The target was the 50S ribosomal protein L30 from Candidatus Woesearchaeota, possibly just one domain of it. Its site was mostly helical, with a few loop residues, and mixed charged side chains with hydrophobic ones.

Target sequence: MTNEDVIADIRKGLKTDKMLIGRRRCIKQLKLGKLSKLFLAANCPADALEDIKHYSSMDSVEVVQLDIKNDELGMLCKRQHNISMLGIQK

The binder was an antibody Fv, which started as: VH: QVQLQQSRAELARPGASVKMSCKASGYNFRGLEVQWVKQRPGQALEWIGYIISLIGFTKNNQKFKDKATLTADKSSSTAYMQLSSLTSDDSAVYYCARDAFGIDYWGQGTTLTVSS VL: DIVLTQSPAILSVTPGDSVSLSCRASQSVGKDLHWYQQRSHESPRLLITYASTLASGIPSRFSGNGSGTDFTLNINSVETEDFGMYFCQQSYDLEYTFGGGTKLEIK

Backbone model:
């Protein structure tokens, strides 16, 4: 994906009720097999990455690793807090 | 204190190009959109486009895709707009502005006059 | 393009009157609709963000409501400094648009 495609996907997703913001909610739905796509900040915590590796191998979820940090991802989502992880539900 | 300082008024001839600057201070420049807006005298605001300097992302109004080129220099916190192939229709005030949760801080405007 | 239609084009009032300005979108923009004021010879000023949230430093006599396609800016008891142009703007689409404006003028 290009940076333009990623921004478009994220901004379109944020206007739906299918976007999940935050590690806890994303991992919960990932464990339930209810995610279609997952976006990860460059500095996503290592223990979160291990969970993602484990549970994503059991489902057809698209995992997109970003090269931007969680504070920058928060800004792109127009949020006043850091975002390590975004998910799109099936 | 958030501030956007725009470059001085420009006088140009038809067919020329100009490059305007917008120096930002007082906030995290690279993570927020810098919007560019055109306004002819007595007319409505017209959206040109924006740039997010962090990732080099630009989005332009289709009307301006061959007219306006948006760039930024992260190290100097400065956004630029180049207008090409100038005509008298390009004579207007051009604003740059920060977009966080709405376009909340506006520059003072740069007046461009295109005349022979 | 999402077209924003503002009405009325001109609104003539006496200070102290309460007024409502309309912005109608050609398709739903959710709550991604913002209001700006522009006094003569000044840069625009953000009044309302996301349909109803008052921007920092804006007097409480300003308020906004609406969602989807129909939005309203309210000014309770217009003051002399409130005369000027008012614009709505949508950020729902990747290509932003402004409305044509409403001129608030003294009667």
């Amino acid at each position: 994906m290009t940076n333009e495609d990623v921004i478009a996907d994220i901004r379109k997703g944020l206007k739906t009720d299918k976007m999940l913001i935050g590690r806890r909610r994303c991992i919960k739905q990932l464990k339930l097999g209810k995610l279609s796509k997952l976006f990860l900040a460059a500095n996503c915590p290592a223990d979160a990455l291990e969970d993602i590796k484990h549970y994503s191998s059991m489902d057809s979820v698209e995992v997109v690793q970003l090269d931007i940090k969680n504070d920058e991802l928060g800004m792109l989502c127009k949020r006043q807090h850091n975002i390590s992880m975004l998910g799109i539900q099936k | 204190q958030v501030q956007l300082q725009q470059s001085r008024a420009e006088l140009a001839r038809p067919g020329a190009s100009v490059k305007m600057s917008c120096k930002a201070s007082g906030y995290n420049f690279r993570g927020l959109e810098v919007q560019w807006v055109k306004q002819r005298p007595g007319q409505a605001l017209e959206w040109i486009g924006y740039i997010i300097s962090l990732i080099g992302f630009t989005k332009n109004n289709q009307k301006f895709k061959d007219k306006a080129t948006l760039t930024a220099d992260k190290s100097s916190s400065t956004a630029y707009m180049q207008l090409s192939s100038l005509t008298s229709d390009d004579s207007a005030v051009y604003y740059c502005a920060r977009d966080a949760f709405g376009i909340d801080y506006w520059g003072q405007g740069t007046t461009l006059t295109v005349s022979s | 393009d999402i077209v924003l239609t503002q009405s009325p084009a001109i609104l003539s009032v006496t200070p102290g009157d309460s007024v409502s300005l309309s912005c109608r979108a050609s398709q739903s923009v959710g709550k991604d609709l913002h209001w700006y004021q522009q006094r003569s010879h000044e840069s625009p000023r953000l009044l309302i963000t996301y349909a109803s949230t008052l921007a920092s430093g804006i007097p409480s006599r300003f308020s906004g409501n609406g969602s989807g396609t129909d939005f309203t800016l309210n000014i309770n008891s217009v003051e002399t400094e409130d005369f000027g142009m008012y614009f709505c703007q949508q950020s729902y689409d990747l290509e932003y648009t402004f409305g044509g404006g409403t001129k608030l003028e003294i009667k």

All structures and binding effects described here were predicted by computer, and none was measured in a laboratory. Numbering is sequential along each chain, and binder residues carry a VH or VL label.

At the outset, VH Glu33 formed salt bridges with the target's Arg11 and Lys78, VH Asp99 with Lys78, VH Arg30 with Glu72, and VL Asp32 with Lys15. The VH loops also covered the target's hydrophobic Ile7, Met75 and Leu76.

The first candidate was VH Phe57Thr/VL Tyr96Arg. The phenylalanine, in CDR-H2, had rested on target Glu4 and Ile7, while the tyrosine, in CDR-L3, had grazed Arg11 and Lys78. The model suggested that the pair left affinity lower than before. No reliable pose emerged, but lost aromatic packing or a new positive charge near two basic residues could have been responsible.

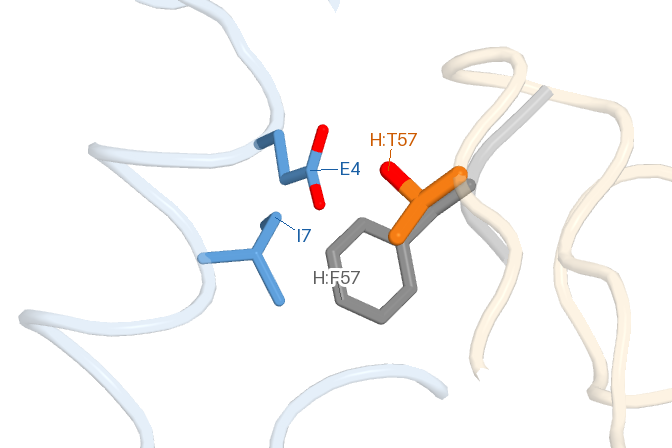
VH Phe57Thr beside target Glu4 and Ile7, with the old side chain gray, the new one orange and target residues blue. Here and below, any dashes link polar atoms that lie close in one sampled model; only those that persist from model to model count as bonds in the text.

VH Phe101Arg replaced a CDR-H3 ring that lay against target Lys78, Arg79 and Gln80. This variant was predicted to be a worse binder than the incumbent, still the starting design. Its placement was uncertain, though arginine seemed a poor match for such a basic stretch.

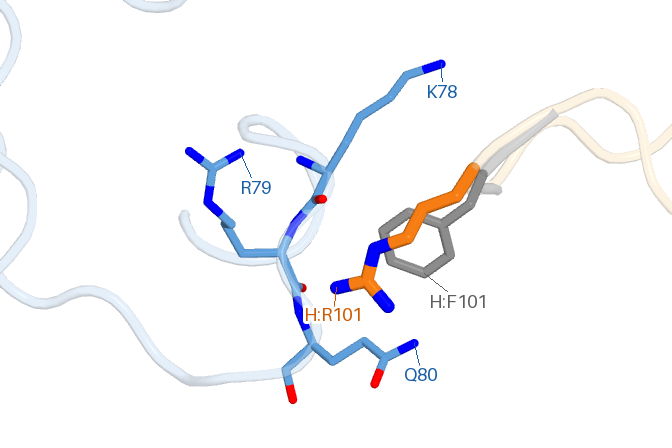
VH Phe101Arg laid onto the earlier design's pose, with target Lys78, Arg79 and Gln80.

In VH Gly31Ser/Ile55Leu, the CDR-H1 glycine had only brushed target Met75, and the CDR-H2 isoleucine had leaned on Ile7. Bearing these substitutions, the binder was expected to bind more strongly, and it became the incumbent. VH Ser31 met Glu72, while VH Leu55 kept Ile7 and added packing and a backbone hydrogen bond with Asn3. Either gain might have outweighed the contacts lost from VH Asn28 to Met75 and VH Ile52 to Leu76.

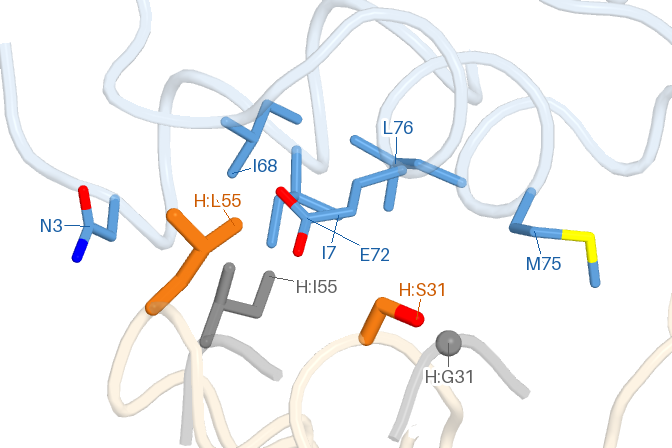
VH Gly31Ser/Ile55Leu among target Asn3, Ile7, Glu72 and Met75.

VH Phe101Leu changed the ring that now touched target Met75 as well as Lys78, Arg79 and Gln80. Modelled affinity came out lower than before. Leucine reached only Lys78 and Gln80, suggesting that the broader aromatic side chain covered this surface better.

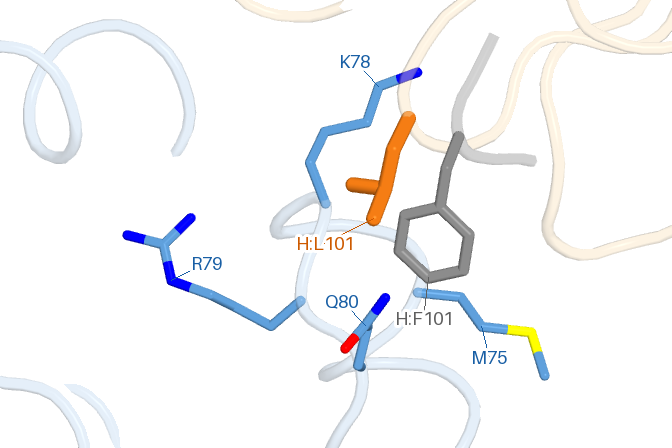
VH Phe101Leu with target Met75, Lys78, Arg79 and Gln80.

VH Ser31Ile/Glu33Asp altered the serine on target Glu72 and the CDR-H1 glutamate bridging Arg11 and Lys78. The variant was computed to be a worse binder than the incumbent. Both new residues kept those partners, but VH Leu54 lost Glu72, VH Phe101 lost Met75, and VH Ala100 lost a backbone hydrogen bond to Lys78. New hydrogen bonds to Glu72 and Lys15 apparently did not compensate. Perhaps the shorter acid held its bridges at a cost to the surrounding fit.

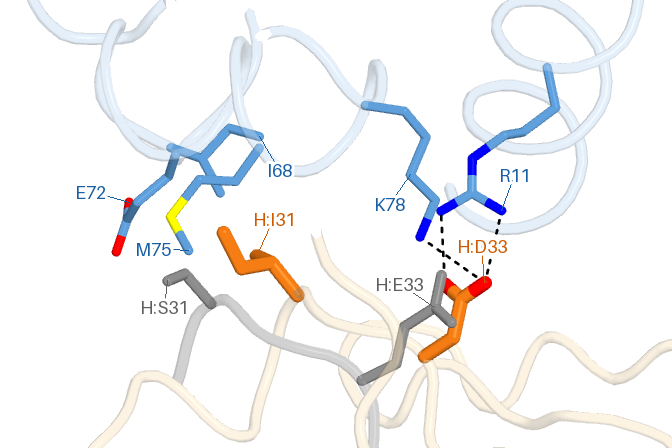
VH Ser31Ile/Glu33Asp near target Arg11, Glu72 and Lys78.

The next candidate was VH Ser31Ile/VH Leu55Gly/VL Leu94Glu. The old residues had touched target Glu72, Asn3 and Ile7, and Arg11, respectively. With all three substitutions, the binder was predicted to hold the target more strongly, and it took over as incumbent. VH Ile31 now spanned Glu72, Met75 and Leu76, plausibly burying hydrophobic surface. VH Gly55 made only glancing contact, but neighboring VH Leu54 moved from Glu72 to Thr2 and Ile7. VL Glu94, in CDR-L3, found no lasting partner. No one substitution could be credited.

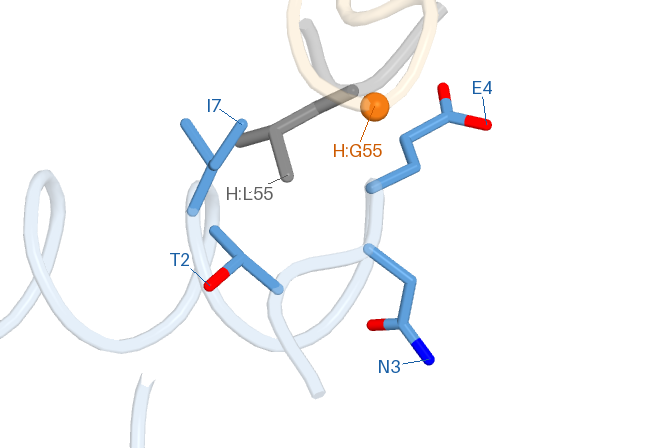
VH Leu55Gly near target Thr2, Asn3, Glu4 and Ile7, with the old binder laid onto the new pose.

VH Gly56Ser added a side chain where CDR-H2 just skimmed target Glu4. The model suggested that this left affinity higher than before, so the serine was kept. It too hardly reached Glu4, and the contacts did not explain the gain.

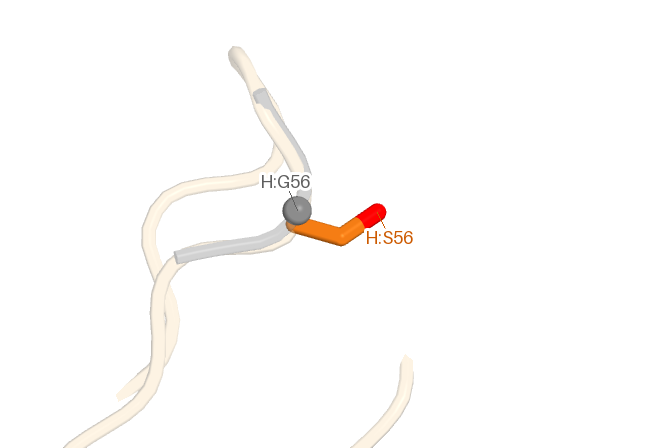
VH Gly56Ser, with no target residue near enough to be drawn.

VH Arg30Asp reversed the charge of the CDR-H1 residue paired with target Glu72. This variant was a far worse predicted binder than the incumbent. Aspartate made no stable contact, VH Ile31 lost Leu76, and backbone hydrogen bonds from VH Asp99 and VH Ala100 to Lys78 disappeared. The likely cause was trading a salt bridge for repulsion near the acidic Glu72 and Asp67.

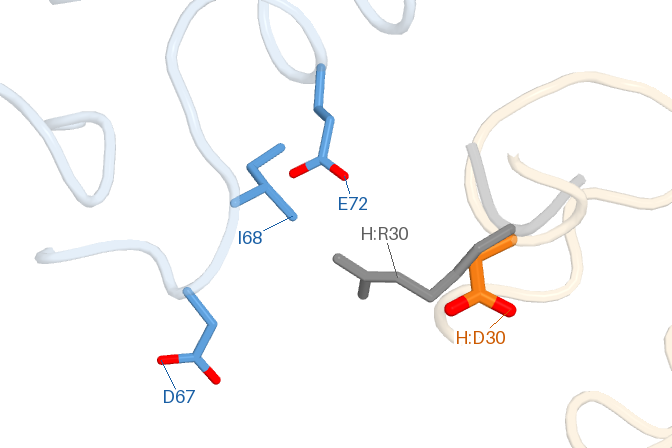
VH Arg30Asp facing target Asp67, Ile68 and Glu72.

VH Ile31Tyr/Tyr50Leu replaced the isoleucine on target Glu72, Met75 and Leu76, and a CDR-H2 tyrosine hydrogen-bonded to Arg11. Bearing both, the binder was expected to bind much less strongly. VH Tyr31 lay on Ile68 and Glu72 instead, VH Leu50 scarcely met Arg11, and the bridge from VH Arg30 to Glu72 broke. Too much bulk at VH 31, the missing hydroxyl at VH 50, or both could have done the damage.

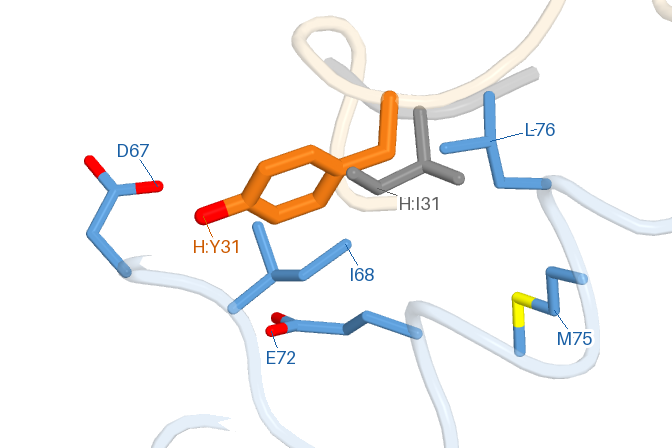
VH Ile31Tyr with target Ile68, Glu72, Met75 and Leu76.

In VH Asp99Ser/Phe101Tyr, the CDR-H3 aspartate had held target Lys78 by a salt bridge and a backbone hydrogen bond, and the phenylalanine had touched Lys78 and Gln80. The model put affinity lower than before. VH Tyr101 added packing and a hydrogen bond to the Arg79 backbone, but VH Ser99 had no steady partner, and VL Asp32 lost its bridge to Lys15. Weaker charge pairing probably outweighed the gains.

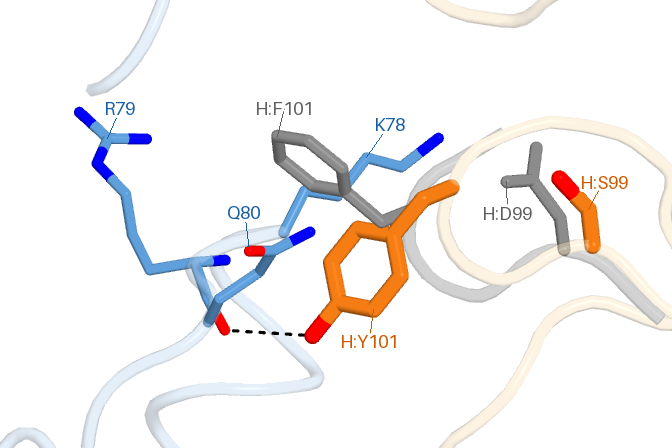
VH Asp99Ser/Phe101Tyr beside target Lys78, Arg79 and Gln80.

VH Ile31Val/Phe57Tyr trimmed the side chain on target Glu72, Met75 and Leu76, and added a hydroxyl to the ring now on Ile7 and Ala8. The variant was predicted to be a better binder than the incumbent, and replaced it. Both positions kept their partners. Elsewhere, VH Ile52 regained Leu76 and VL Tyr96 hydrogen-bonded to Lys78, while VH Asp99 and VH Ala100 lost their bonds to that lysine. A subtle resettling may have helped, though the contacts gave no clear cause.

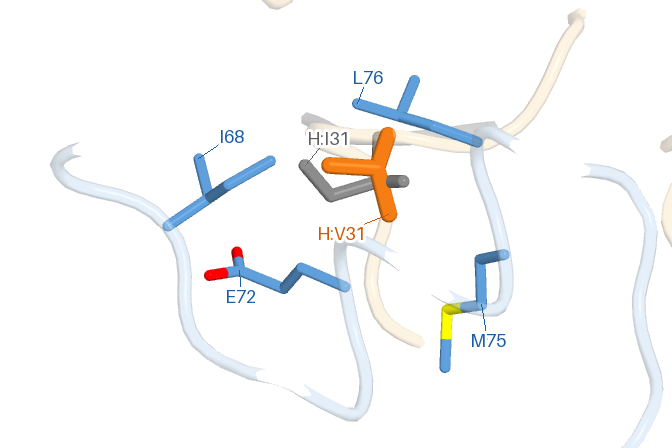
VH Ile31Val with target Ile68, Glu72, Met75 and Leu76.

VH Glu33Asp/VH Leu54Phe/VL Ser91Asp changed the acid bridging target Arg11 and Lys78, the leucine on Asn3 and Ile7, and a CDR-L3 serine that brushed Lys15. So substituted, the binder was computed to bind less strongly. Yet VH Asp33 kept both bridges, VH Phe54 added Ile68, and VL Asp91 paired with Lys78. These contacts did not account for the decline, although both candidates that shortened VH Glu33 lost ground.

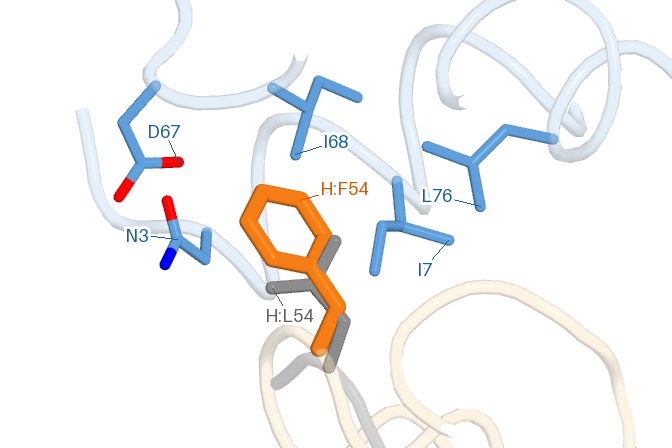
VH Leu54Phe among target Asn3, Ile7 and Ile68.

VH Phe101Arg/VL Asp93Gly replaced a ring by now resting only on target Gln80, and a CDR-L3 acid without a regular partner. The model suggested that this left affinity far lower than before. VH Arg101 hydrogen-bonded to Asn82 and the backbones of Asp71, Arg79, Gln80 and His81, but the binder shifted. VH Arg30 swapped Glu72 for Asp67, and VH Val31 left Met75 and Leu76, probably a greater loss than the new bonds could repay.

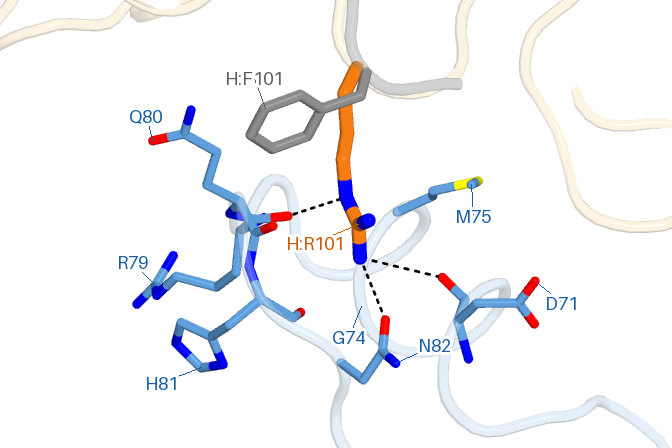
VH Phe101Arg near target Asp71, Arg79, Gln80, His81 and Asn82, with the old binder laid onto the new pose.

VH Leu54Phe/Phe101Arg altered the residues on target Asn3 and Ile7 and on Gln80. This variant was predicted to be a much worse binder than the incumbent. VH Phe54 added Thr2 and Glu4, and VH Arg101 bonded to Arg79, His81 and Asn82. Again the pose moved, and the likely cost was pulling VH Arg30 off Glu72 and VH Val31 off Glu72 and Met75.

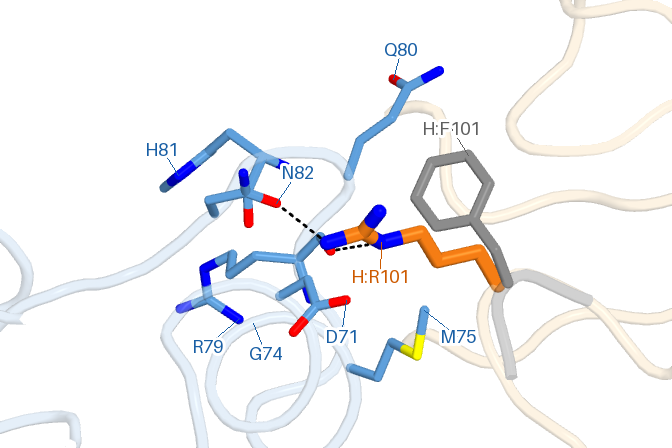
VH Phe101Arg with target Met75, Arg79, His81 and Asn82, the old binder superimposed on the new pose.

VH Phe101Arg was also tried alone on this incumbent, replacing the ring on target Gln80. Bearing it, the binder was expected to bind far less strongly. The arginine again made many hydrogen bonds, and the displaced binder again lost CDR-H1 contacts with Glu72 and Met75. This substitution was thus enough for a large loss, seemingly by drawing the antibody out of a better fit.

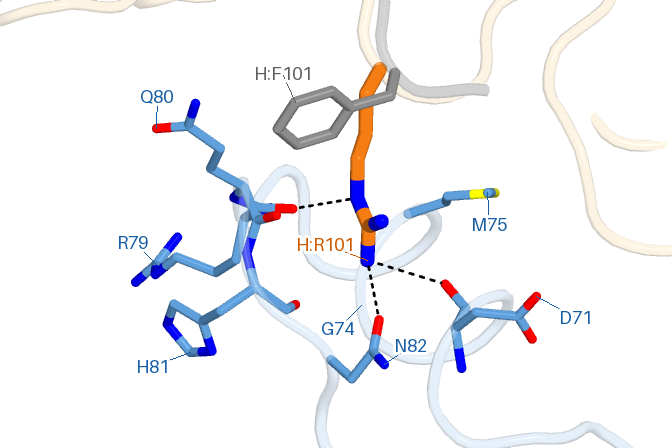
VH Phe101Arg beside target Asp71, Met75 and Arg79 through Asn82, with the old binder placed on the new pose.

The best design overall carried VH Gly31Val/Ile55Gly/Gly56Ser/Phe57Tyr and VL Leu94Glu. It was predicted to bind far better than the start, with a confidently modelled interface.

Its sequence was: VH: QVQLQQSRAELARPGASVKMSCKASGYNFRVLEVQWVKQRPGQALEWIGYIISLGSYTKNNQKFKDKATLTADKSSSTAYMQLSSLTSDDSAVYYCARDAFGIDYWGQGTTLTVSS VL: DIVLTQSPAILSVTPGDSVSLSCRASQSVGKDLHWYQQRSHESPRLLITYASTLASGIPSRFSGNGSGTDFTLNINSVETEDFGMYFCQQSYDEEYTFGGGTKLEIK

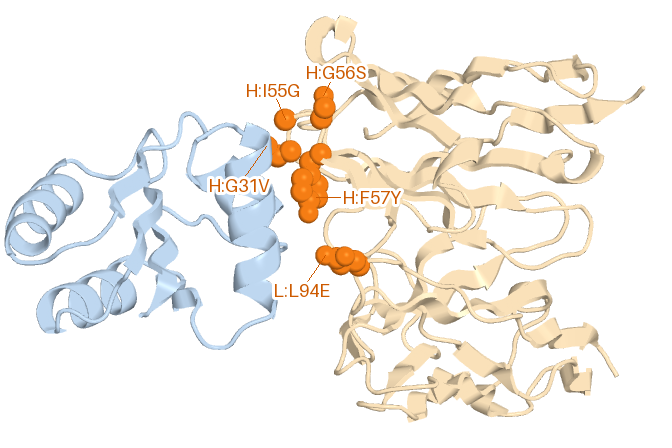
The whole final complex, with the target pale blue, the binder pale orange and side chains that differ from the start as orange spheres.

For this target, the predictions favored matched charges around hydrophobic packing. That meant arginine at VH 30 for target Glu72, glutamate at VH 33 for Arg11 and Lys78, and aspartate at VL 32 for Lys15, with tyrosines at VH 50 and VL 96 hydrogen-bonding to Arg11 and Lys78. Packing came from a modest branched side chain at VH 31 on Met75 and Leu76, aliphatic residues at VH 52 and 54 on Ile7, an aromatic at VH 57 on Ile7 and Ala8, and phenylalanine at VH 101 on Gln80. Serine was preferred to glycine at VH 56.

The predictions most clearly disfavored aspartate at VH 30 and arginine or leucine at VH 101. Tyrosine at VH 31, aspartate at VH 33 and phenylalanine at VH 54 were also suspect, though tried only in combinations. Extra hydrogen bonds were a poor trade when they pulled CDR-H1 away from the target's Glu72 and Met75.